# Side-chain changes in an antibody Fv modelled against YrhB

The target was YrhB, an uncharacterized protein from Escherichia coli.

Target sequence: MITYHDAFAKANHYLDDADLPVVITLHGRFSQGWYFCFEAREFLETGDEAARLAGNAPFIIDKDSGEIHSLGTAKPLEEYLQDYEIKKATFGLP

Starting Fv, heavy and light variable domains: VH: EVQLVQSGAEVKKPGESLKISCKGSGYIFAVYHIGWVRQMPGKGLEWMGIIYPLKSSTRYSPSFQGQVTISADKSITTAYLQWSSLKASDTAMYYCAREERSIFNGFAHWGQGTLVTVSS VL: DIVMTQTPLSSPVTLGQPASISCRSSQSLVDDLGETDLYWLQQRPGQPPRLLIYEASYRLSGVPDRFSGSGAGTDFTLKISRVEAEDVGVYYCMQDFQRPATFGGGTKVEIK

Computed backbone of the complex, before any changes:
């Protein structure tokens, strides 16, 4: 089981690999770990809608495995988190 | 460097309106929660509420719901605390604070405080 | 709301001697991830609050190692191993496990 400190460091390292600068916008906990949302730095600094990311799916870090799992953008974050919880409970996924 | 600079001390009469400010600098203002904390003279700290500026979403402590308005203007990186009609019991020091994301939701960054005095 | 109860109200201490401050929450502060959402703040006279301890036991960078936090569940302690003149002030515990966040009533540490 990893700590939030480890998860936060992993999240930043993951985002540093992006093709353009991005910033964490929201973070939170759920039953299986932590989630992170992000957005383009340029959009946040300028407000230019053309700079807004498309397809910037939130991701989670699993508390047990420490693995990053990208979610999706087709439905609310809460539903993706519930899907992950159910899948993990049913199939024992990391 | 993260900094929160609050507006100056206020001396007001009951029934007057007031809007105090907290200007953030050294970070991307829109994506960090800003909280407001009251400290009445000689008393402890009381959490009033928070705002997430990007979405203008607010959450108030039940004791302060309907008593104050928390708002933000992203274009000038400033959060506000506002009363429509001050009472003598609003006399207090008011602090703004910003979350530190590396320690989850800890309020590690504080403004210098704004003293509000409400008296006849 | 989660009620935070601090004792003692005042802690007069001889310079160089230890101080111990207790905080009790009305319910467990341990989240589903096994982490404790308990913070300790220091407020020196005439200054804004300063965060010292997060997660019940971790010191913020720049906080002297004479400060230590301990406890789990509902019972928490802040200790100052050797009180210095600069440690005079009021200490608060705070929970952010459940919103609204709530503070303890404060403990005044003073030199006797």
């Amino acid at each position: 089981m990893i700590t939030y400190h480890d998860a936060f460091a992993k999240a930043n390292h993951y985002l540093d690999d992006a093709d353009l600068p991005v910033v964490i916008t929201l973070h939170g906990r759920f039953s299986q770990g932590w989630y992170f949302c992000f957005e383009a730095r340029e959009f946040l600094e300028t407000g230019d809608e053309a700079a807004r990311l498309a397809g910037n799916a939130p991701f989670i870090i699993d508390k047990d495995s420490g693995e990053i799992h990208s979610l999706g953008t087709a439905k609310p974050l809460e539903e993706y988190l519930q899907d992950y919880e159910i899948k993990k409970a049913t199939f024992g996924l990391p | 460097e993260v900094q929160l600079v609050q507006s100056g001390a206020e001396v007001k009469k009951p029934g007057e309106s007031l809007k105090i400010s907290c200007k953030g600098s050294g970070y991307i203002f829109a994506v960090y929660h800003i909280g407001w904390v009251r400290q009445m003279p000689g008393k402890g700290l009381e959490w009033m509420g928070i705002i997430y500026p990007l979405k203008s979403s607010t959450r108030y402590s039940p004791s302060f719901q309907g008593q104050v308005t928390i708002s933000a203007d992203k274009s000038i990186t400033t959060a506000y605390l506002q009363w429509s009609s001050l009472k003598a019991s609003d006399t207090a020091m008011y602090y703004c604070a910003r979350e530190e994301r590396s320690i989850f939701n800890g309020f590690a960054h504080w403004g210098q405080g704004t003293l509000v005095t409400v008296s006849s | 709301d989660i009620v935070m109860t601090q004792t003692p109200l005042s802690s007069p201490v001889t310079l160089g001697q230890p101080a111990s401050i207790s905080c009790r929450s009305s319910q467990s502060l341990v989240d589903d991830l096994g982490e404790t959402d308990l913070y300790w703040l220091q407020q020196r006279p005439g200054q804004p609050p300063r965060l010292l301890i997060y997660e019940a036991s971790y010191r913020l960078s720049g906080v002297p190692d004479r400060f230590s936090g301990s406890g789990a569940g509902t019972d928490f302690t802040l200790k100052i191993s050797r009180v210095e003149a600069e440690d005079v002030g009021v200490y608060y515990c705070m929970q952010d496990f459940q919103r609204p966040a709530t503070f303890g009533g404060g403990t005044k540490v003073e030199i006797k």

The site on YrhB centred on the strand residues V23 to R29 and W34. Around them lay the helical residues Y4, F8, R41, L44 and E45, and the loop residues M1, F30 to G33 and K63. Target residues carry no prefix here, whereas H: and L: mark the antibody's heavy and light chains, each numbered sequentially. Nothing was measured: the structures and effects on binding were computed, and are best read as plausible estimates.

In the starting model, CDR-H1 and CDR-H2 covered the region around T25 and L44, CDR-H3 lay against Y4, F8 and the central strand, and CDR-L1 surrounded R29. Each mutant was made from the running best and compared with it.

## H:V31→I

The change H:V31→I gave a large predicted loss. In CDR-H1, the valine had rested against T25 and L44. Isoleucine is also hydrophobic and branched, and only one carbon larger, yet the mutant could not be placed reliably on the target. Crowding in this version of the interface was possible, but no dependable contacts were available to show it. The starting design remained the running best.

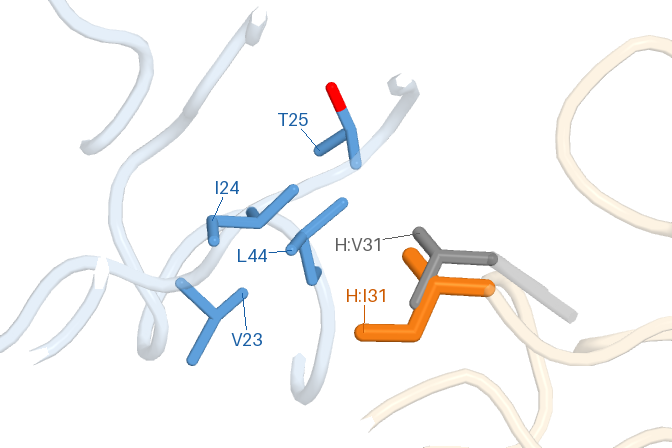
H:V31→I beside V23, I24, T25 and L44, with the old side chain in gray, the new one in orange and target residues in blue. Dashes in these pictures mark polar contacts in a single prediction; the text follows the consensus of the predictions, so the two can differ.

## H:V31→Q and L:L33→W

A mutant pairing H:V31→Q with L:L33→W was predicted to bind far worse. Glutamine put a polar amide where valine had met T25 and L44, while tryptophan enlarged a side chain that had nestled among R29, G33, W34 and K63. Either could have disturbed the fit, but the resulting pose was too uncertain to interpret. Neither change was kept.

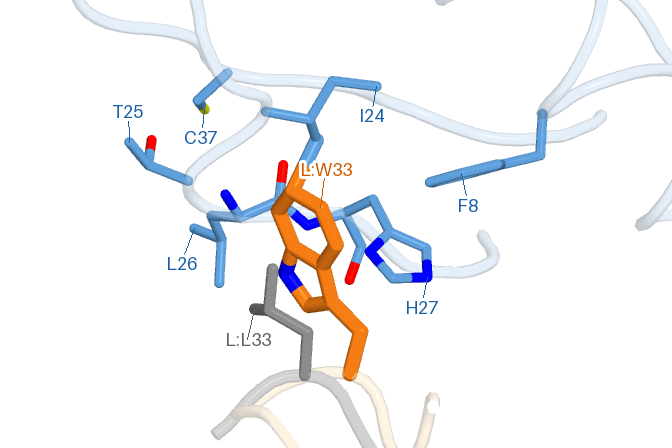
L:L33→W, with the old binder overlaid on the new pose and target residues F8, I24 to H27 and C37 drawn.

## H:S102→V and L:L33→W

Combining H:S102→V with L:L33→W produced a large predicted loss, and the pair was discarded. H:V102 touched F8 as serine had, and L:W33 kept the leucine's partners while also reaching M1. Elsewhere, the heavy chain added packing on V23, T25 and L26, but H:R101 lost F8, H27 and its hydrogen bond to the T25 backbone. The larger side chains may have shifted CDR-H3 against the target, although their separate effects were not resolved.

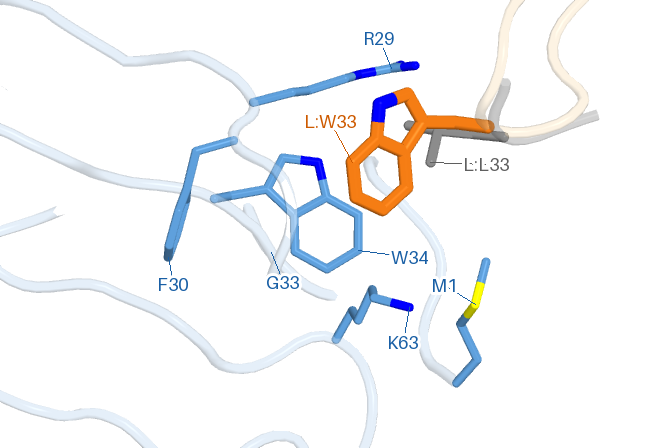
L:L33→W among target residues M1, R29, F30, G33, W34 and K63, with the old binder overlaid on the new pose.

## H:R101→P

With H:R101→P, the Fv was predicted to bind better. This CDR-H3 arginine had lain against F8, I24, T25 and H27, donating hydrogen bonds to the backbone of I24 and T25. Proline retained only the packing on F8 and H27 and the main-chain hydrogen bond to Y4. H:Y52 also lost touch with L26, and H:F104 with W34.

The contacts alone therefore did not explain the gain. Because proline restricts the backbone, it may have held the loop in a suitable shape, while avoiding the cost of confining a long, charged side chain. This mutant became the running best.

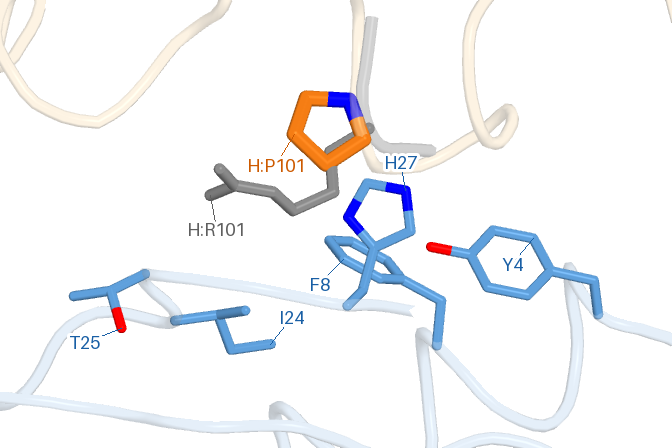
H:R101→P with target residues Y4, F8, I24, T25 and H27.

## H:V31→H

A large predicted loss followed H:V31→H. The compact valine against T25 and L44 gave way to a wider, more polar ring, and no trustworthy arrangement of the complex emerged. Histidine may have matched this partly hydrophobic patch poorly, and valine was retained.

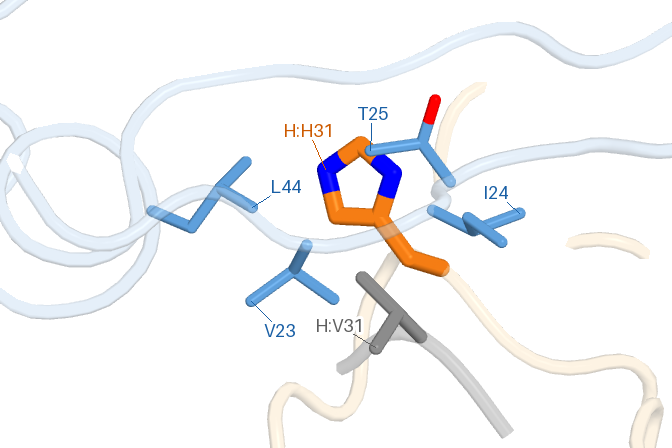
H:V31→H with target residues V23, I24, T25 and L44.

## H:I28→M, H:V31→Y and H:S102→L

The mutant carrying H:I28→M, H:V31→Y and H:S102→L was predicted to bind much worse. H:I28 had packed near R41 and E45, H:V31 on T25 and L44, and H:S102 on F8. Each replacement was longer or bulkier, which could have hindered close approach, but the mutant's position on YrhB was uncertain and no single change could be blamed. None was carried forward.

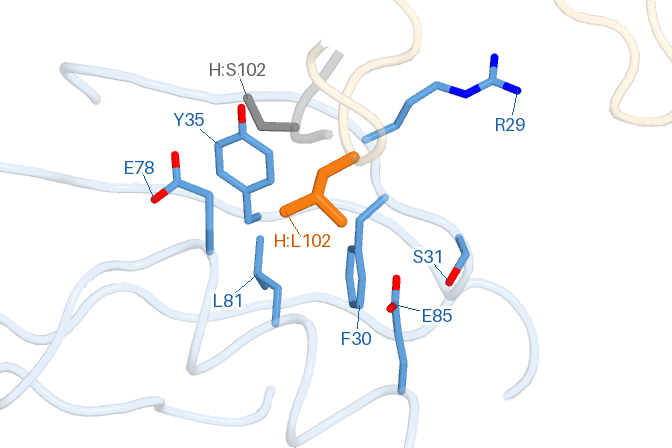
H:S102→L, with the old binder overlaid on the new pose and target residues R29 to S31, Y35, E78, L81 and E85 drawn.

## H:V31→N, L:D37→Y and L:F97→Q

Together, H:V31→N, L:D37→Y and L:F97→Q brought a large predicted loss and were dropped. Asparagine made the residue facing T25 and L44 polar, and tyrosine removed the charge with which L:D37 had formed a salt bridge to R29. L:F97, in CDR-L3, had only grazed R29. Both the hydrophobic patch and the charge pairing may have suffered, though the model offered no reliable pose in which to check.

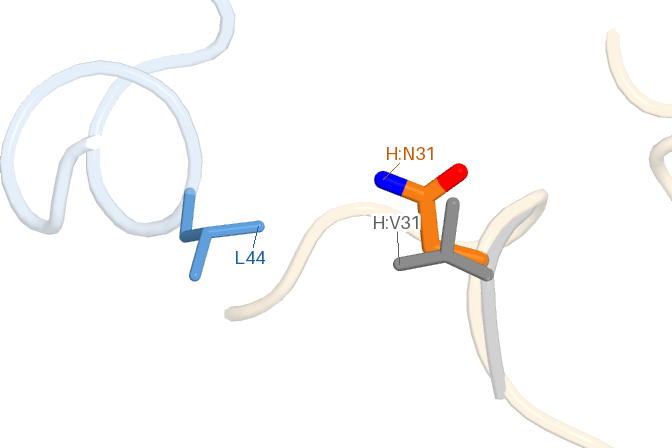
H:V31→N and target residue L44, with the old binder overlaid on the new pose.

## L:L33→V

Predicted binding was essentially unchanged by L:L33→V. The shorter valine still reached R29, G33, W34 and K63, suggesting that either aliphatic side chain suited this spot. Relative to the running best, H:N105 gained a hydrogen bond to H27 and L:D32 met target F30 and S31, while H:I28 lost E45. With no clear advantage to valine, leucine stayed.

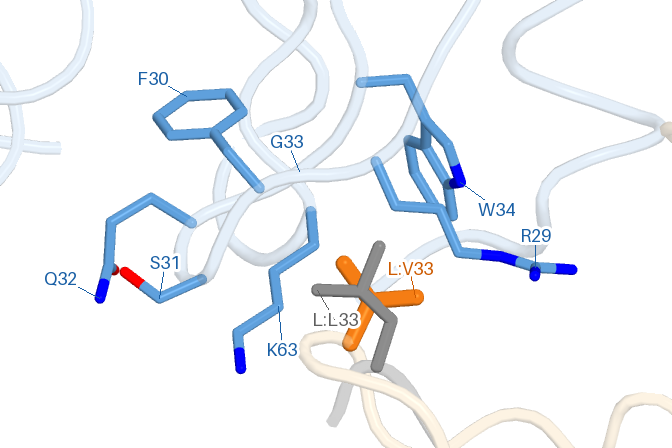
L:L33→V with target residues R29 to W34 and K63.

## H:A30→V and H:K55→L

The pair H:A30→V and H:K55→L yielded a slight predicted gain. Neither original residue had made consistent contact with YrhB. H:V30 now reached L44, whereas H:L55 still had no regular partner, although its CDR-H2 neighbours H:Y52 and H:L54 picked up L26 and T25, respectively. Fuller hydrophobic cover of L44 was a plausible cause, but an indirect effect of H:L55 could not be excluded. Both changes entered the running best.

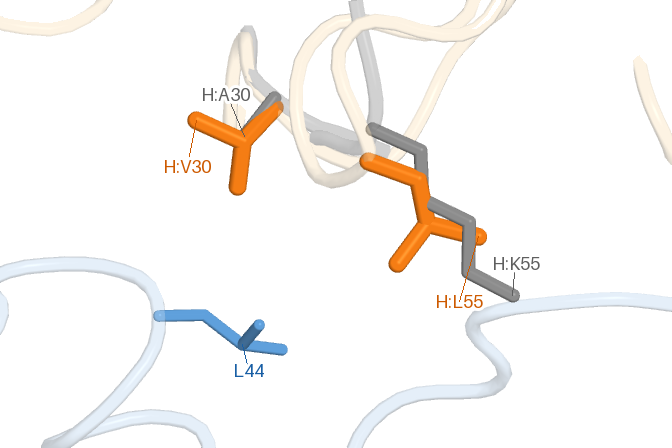
H:A30→V and H:K55→L with target residue L44.

## H:G106→A and L:D31→S

Introducing H:G106→A and L:D31→S left predicted binding about level. The CDR-H3 position had no lasting target contact as either glycine or alanine. L:S31 still lay against R29 but could not form the aspartate's salt bridge. Meanwhile L:E35 formed its own salt bridge to R29 and a hydrogen bond to W34, giving up its bond to the Y4 backbone. One acidic residue appeared to have stood in for another. The running best was left as it was.

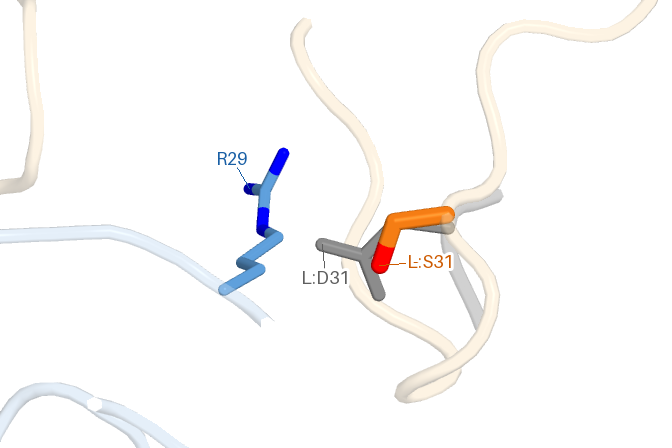
L:D31→S with target residue R29.

## H:V31→I, L:D31→S and L:D32→E

A mutant with H:V31→I, L:D31→S and L:D32→E was predicted to bind better, and it became the running best. H:I31 kept T25 and L44 and extended to V23. L:E32 reached target S31, where the shorter aspartate had made no steady contact. As L:S31 gave up the salt bridge to R29, L:E35 again engaged R29 and W34.

The gain could not be assigned to one change, although the earlier neutral mutant containing L:D31→S pointed tentatively to the other two. H:V31→I alone had caused a large predicted loss in the starting design, so its effect apparently depended on the surrounding sequence, which by now also included H:P101, H:V30 and H:L55.

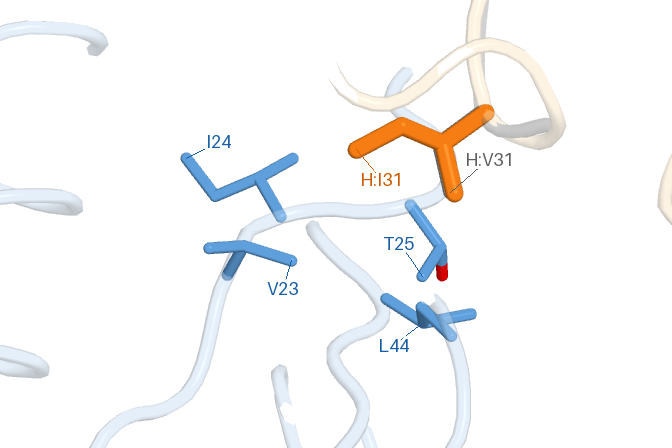
H:V31→I with target residues V23, I24, T25 and L44.

## H:Y52→Q, H:P101→M and L:E32→H

The changes H:Y52→Q, H:P101→M and L:E32→H led to a large predicted loss and were not retained. Tyrosine had bonded to the T25 backbone and leaned on L26, whereas glutamine merely brushed T25. Methionine kept H27 but lost proline's contacts with Y4 and F8. Its neighbours H:S102 and H:I103 made new main-chain hydrogen bonds to H27 and Y4, respectively, suggesting that CDR-H3 had slipped along the site.

L:H32 stayed against target S31 and added a hydrogen bond to the F30 backbone. Across the interface, however, H:V30 and H:L54 came away from L44, and H:I31 from V23.

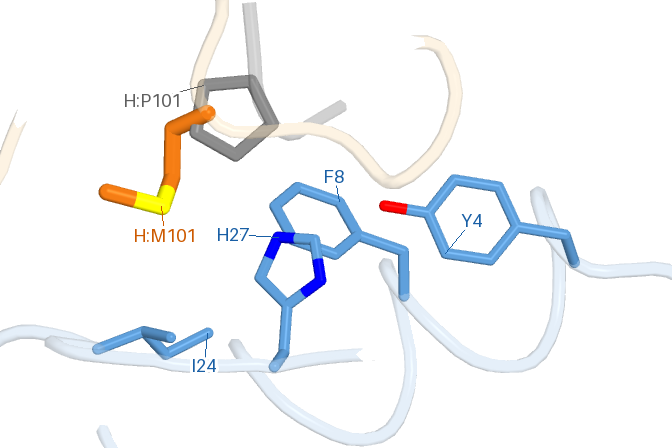
H:P101→M with target residues Y4, F8, I24 and H27.

## H:Y52→M, H:P101→S and L:L33→Q

With H:Y52→M, H:P101→S and L:L33→Q, the Fv was predicted to bind far worse. Methionine still touched L26 but lacked the hydroxyl needed for tyrosine's bond to T25. Serine kept Y4 and F8, exchanging packing on H27 for a main-chain hydrogen bond. Glutamine lost K63 and bonded to the F30 backbone.

Other residues gained contacts with L26, W34 and K63, but CDR-H1 lost some of its packing on L44 and V23. The added contacts apparently did not offset looser hydrophobic packing or, perhaps, a more flexible CDR-H3. The mutant was set aside.

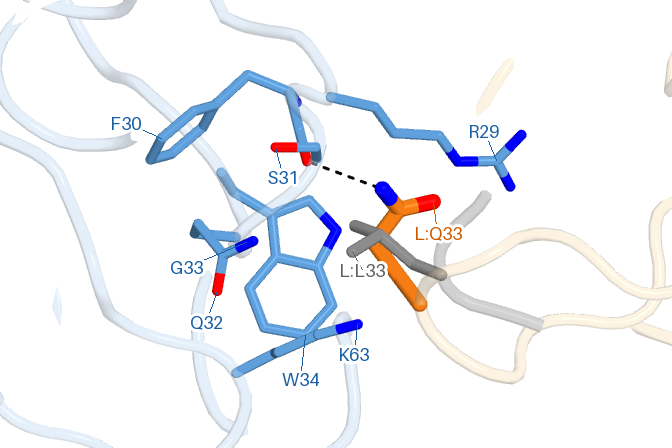
L:L33→Q with target residues R29 to W34 and K63.

## H:F104→Q

The single change H:F104→Q caused a predicted loss. This CDR-H3 phenylalanine had spanned Y4, H27, G28 and R29, with its main chain hydrogen-bonded to H27. Glutamine retained only Y4, and L:E35 also lost its packing against R29. A flexible amide seemed a poor substitute for a broad ring lying over the strand, where G28 has no side chain to cover the backbone. Phenylalanine was kept.

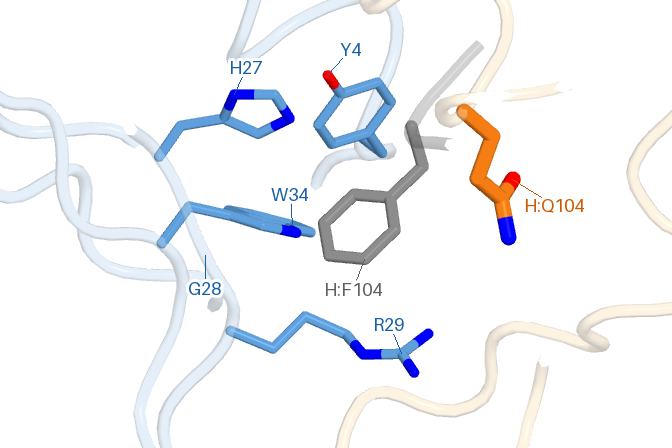
H:F104→Q with target residues Y4, H27, G28, R29 and W34.

## The best design and the preferences of the site

The best design of the series carried H:A30→V, H:V31→I, H:K55→L, H:R101→P, L:D31→S and L:D32→E. It was predicted to bind far better than the starting Fv, and its interface was modelled with confidence.

Final sequence: VH: EVQLVQSGAEVKKPGESLKISCKGSGYIFVIYHIGWVRQMPGKGLEWMGIIYPLLSSTRYSPSFQGQVTISADKSITTAYLQWSSLKASDTAMYYCAREEPSIFNGFAHWGQGTLVTVSS VL: DIVMTQTPLSSPVTLGQPASISCRSSQSLVSELGETDLYWLQQRPGQPPRLLIYEASYRLSGVPDRFSGSGAGTDFTLKISRVEAEDVGVYYCMQDFQRPATFGGGTKVEIK

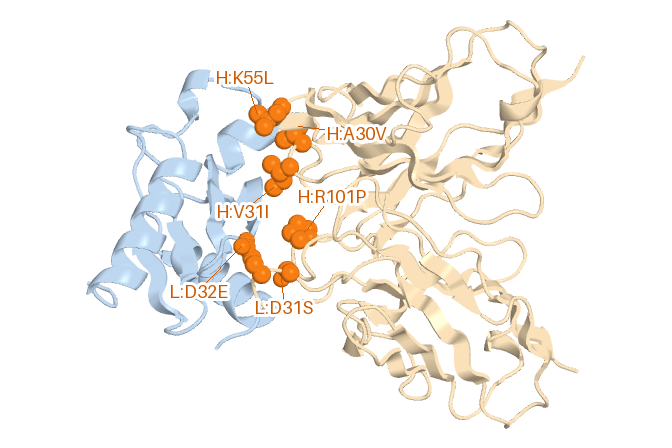
The whole final complex, with YrhB in pale blue, the Fv in pale orange and side chains that differ from the start as orange spheres.

At the centre of the site, the predictions favored proline at H:101, against F8 and H27, and an aromatic ring at H:104, across Y4 and H27 to R29. Both preferences rested on single changes. Around V23, T25 and L44, they favored branched aliphatic side chains, supplied by H:I28, H:V30, H:I31 and the unvaried H:L54, with H:Y52 bonding to the T25 backbone. On the light chain, they favored leucine or valine at L:33 and were consistent with a need for acidic partners for R29. L:E35 and L:D37 filled that role, leaving the charge at L:31 dispensable.

The predictions disfavored histidine at H:31 and glutamine at H:104, and accepted isoleucine at H:31 only alongside other changes. Evidence from combined changes, and therefore less certain, also argued against polar amides or tyrosine at H:31, tryptophan or glutamine at L:33, larger hydrophobic residues at H:102, and giving up H:Y52, H:P101 or L:D37.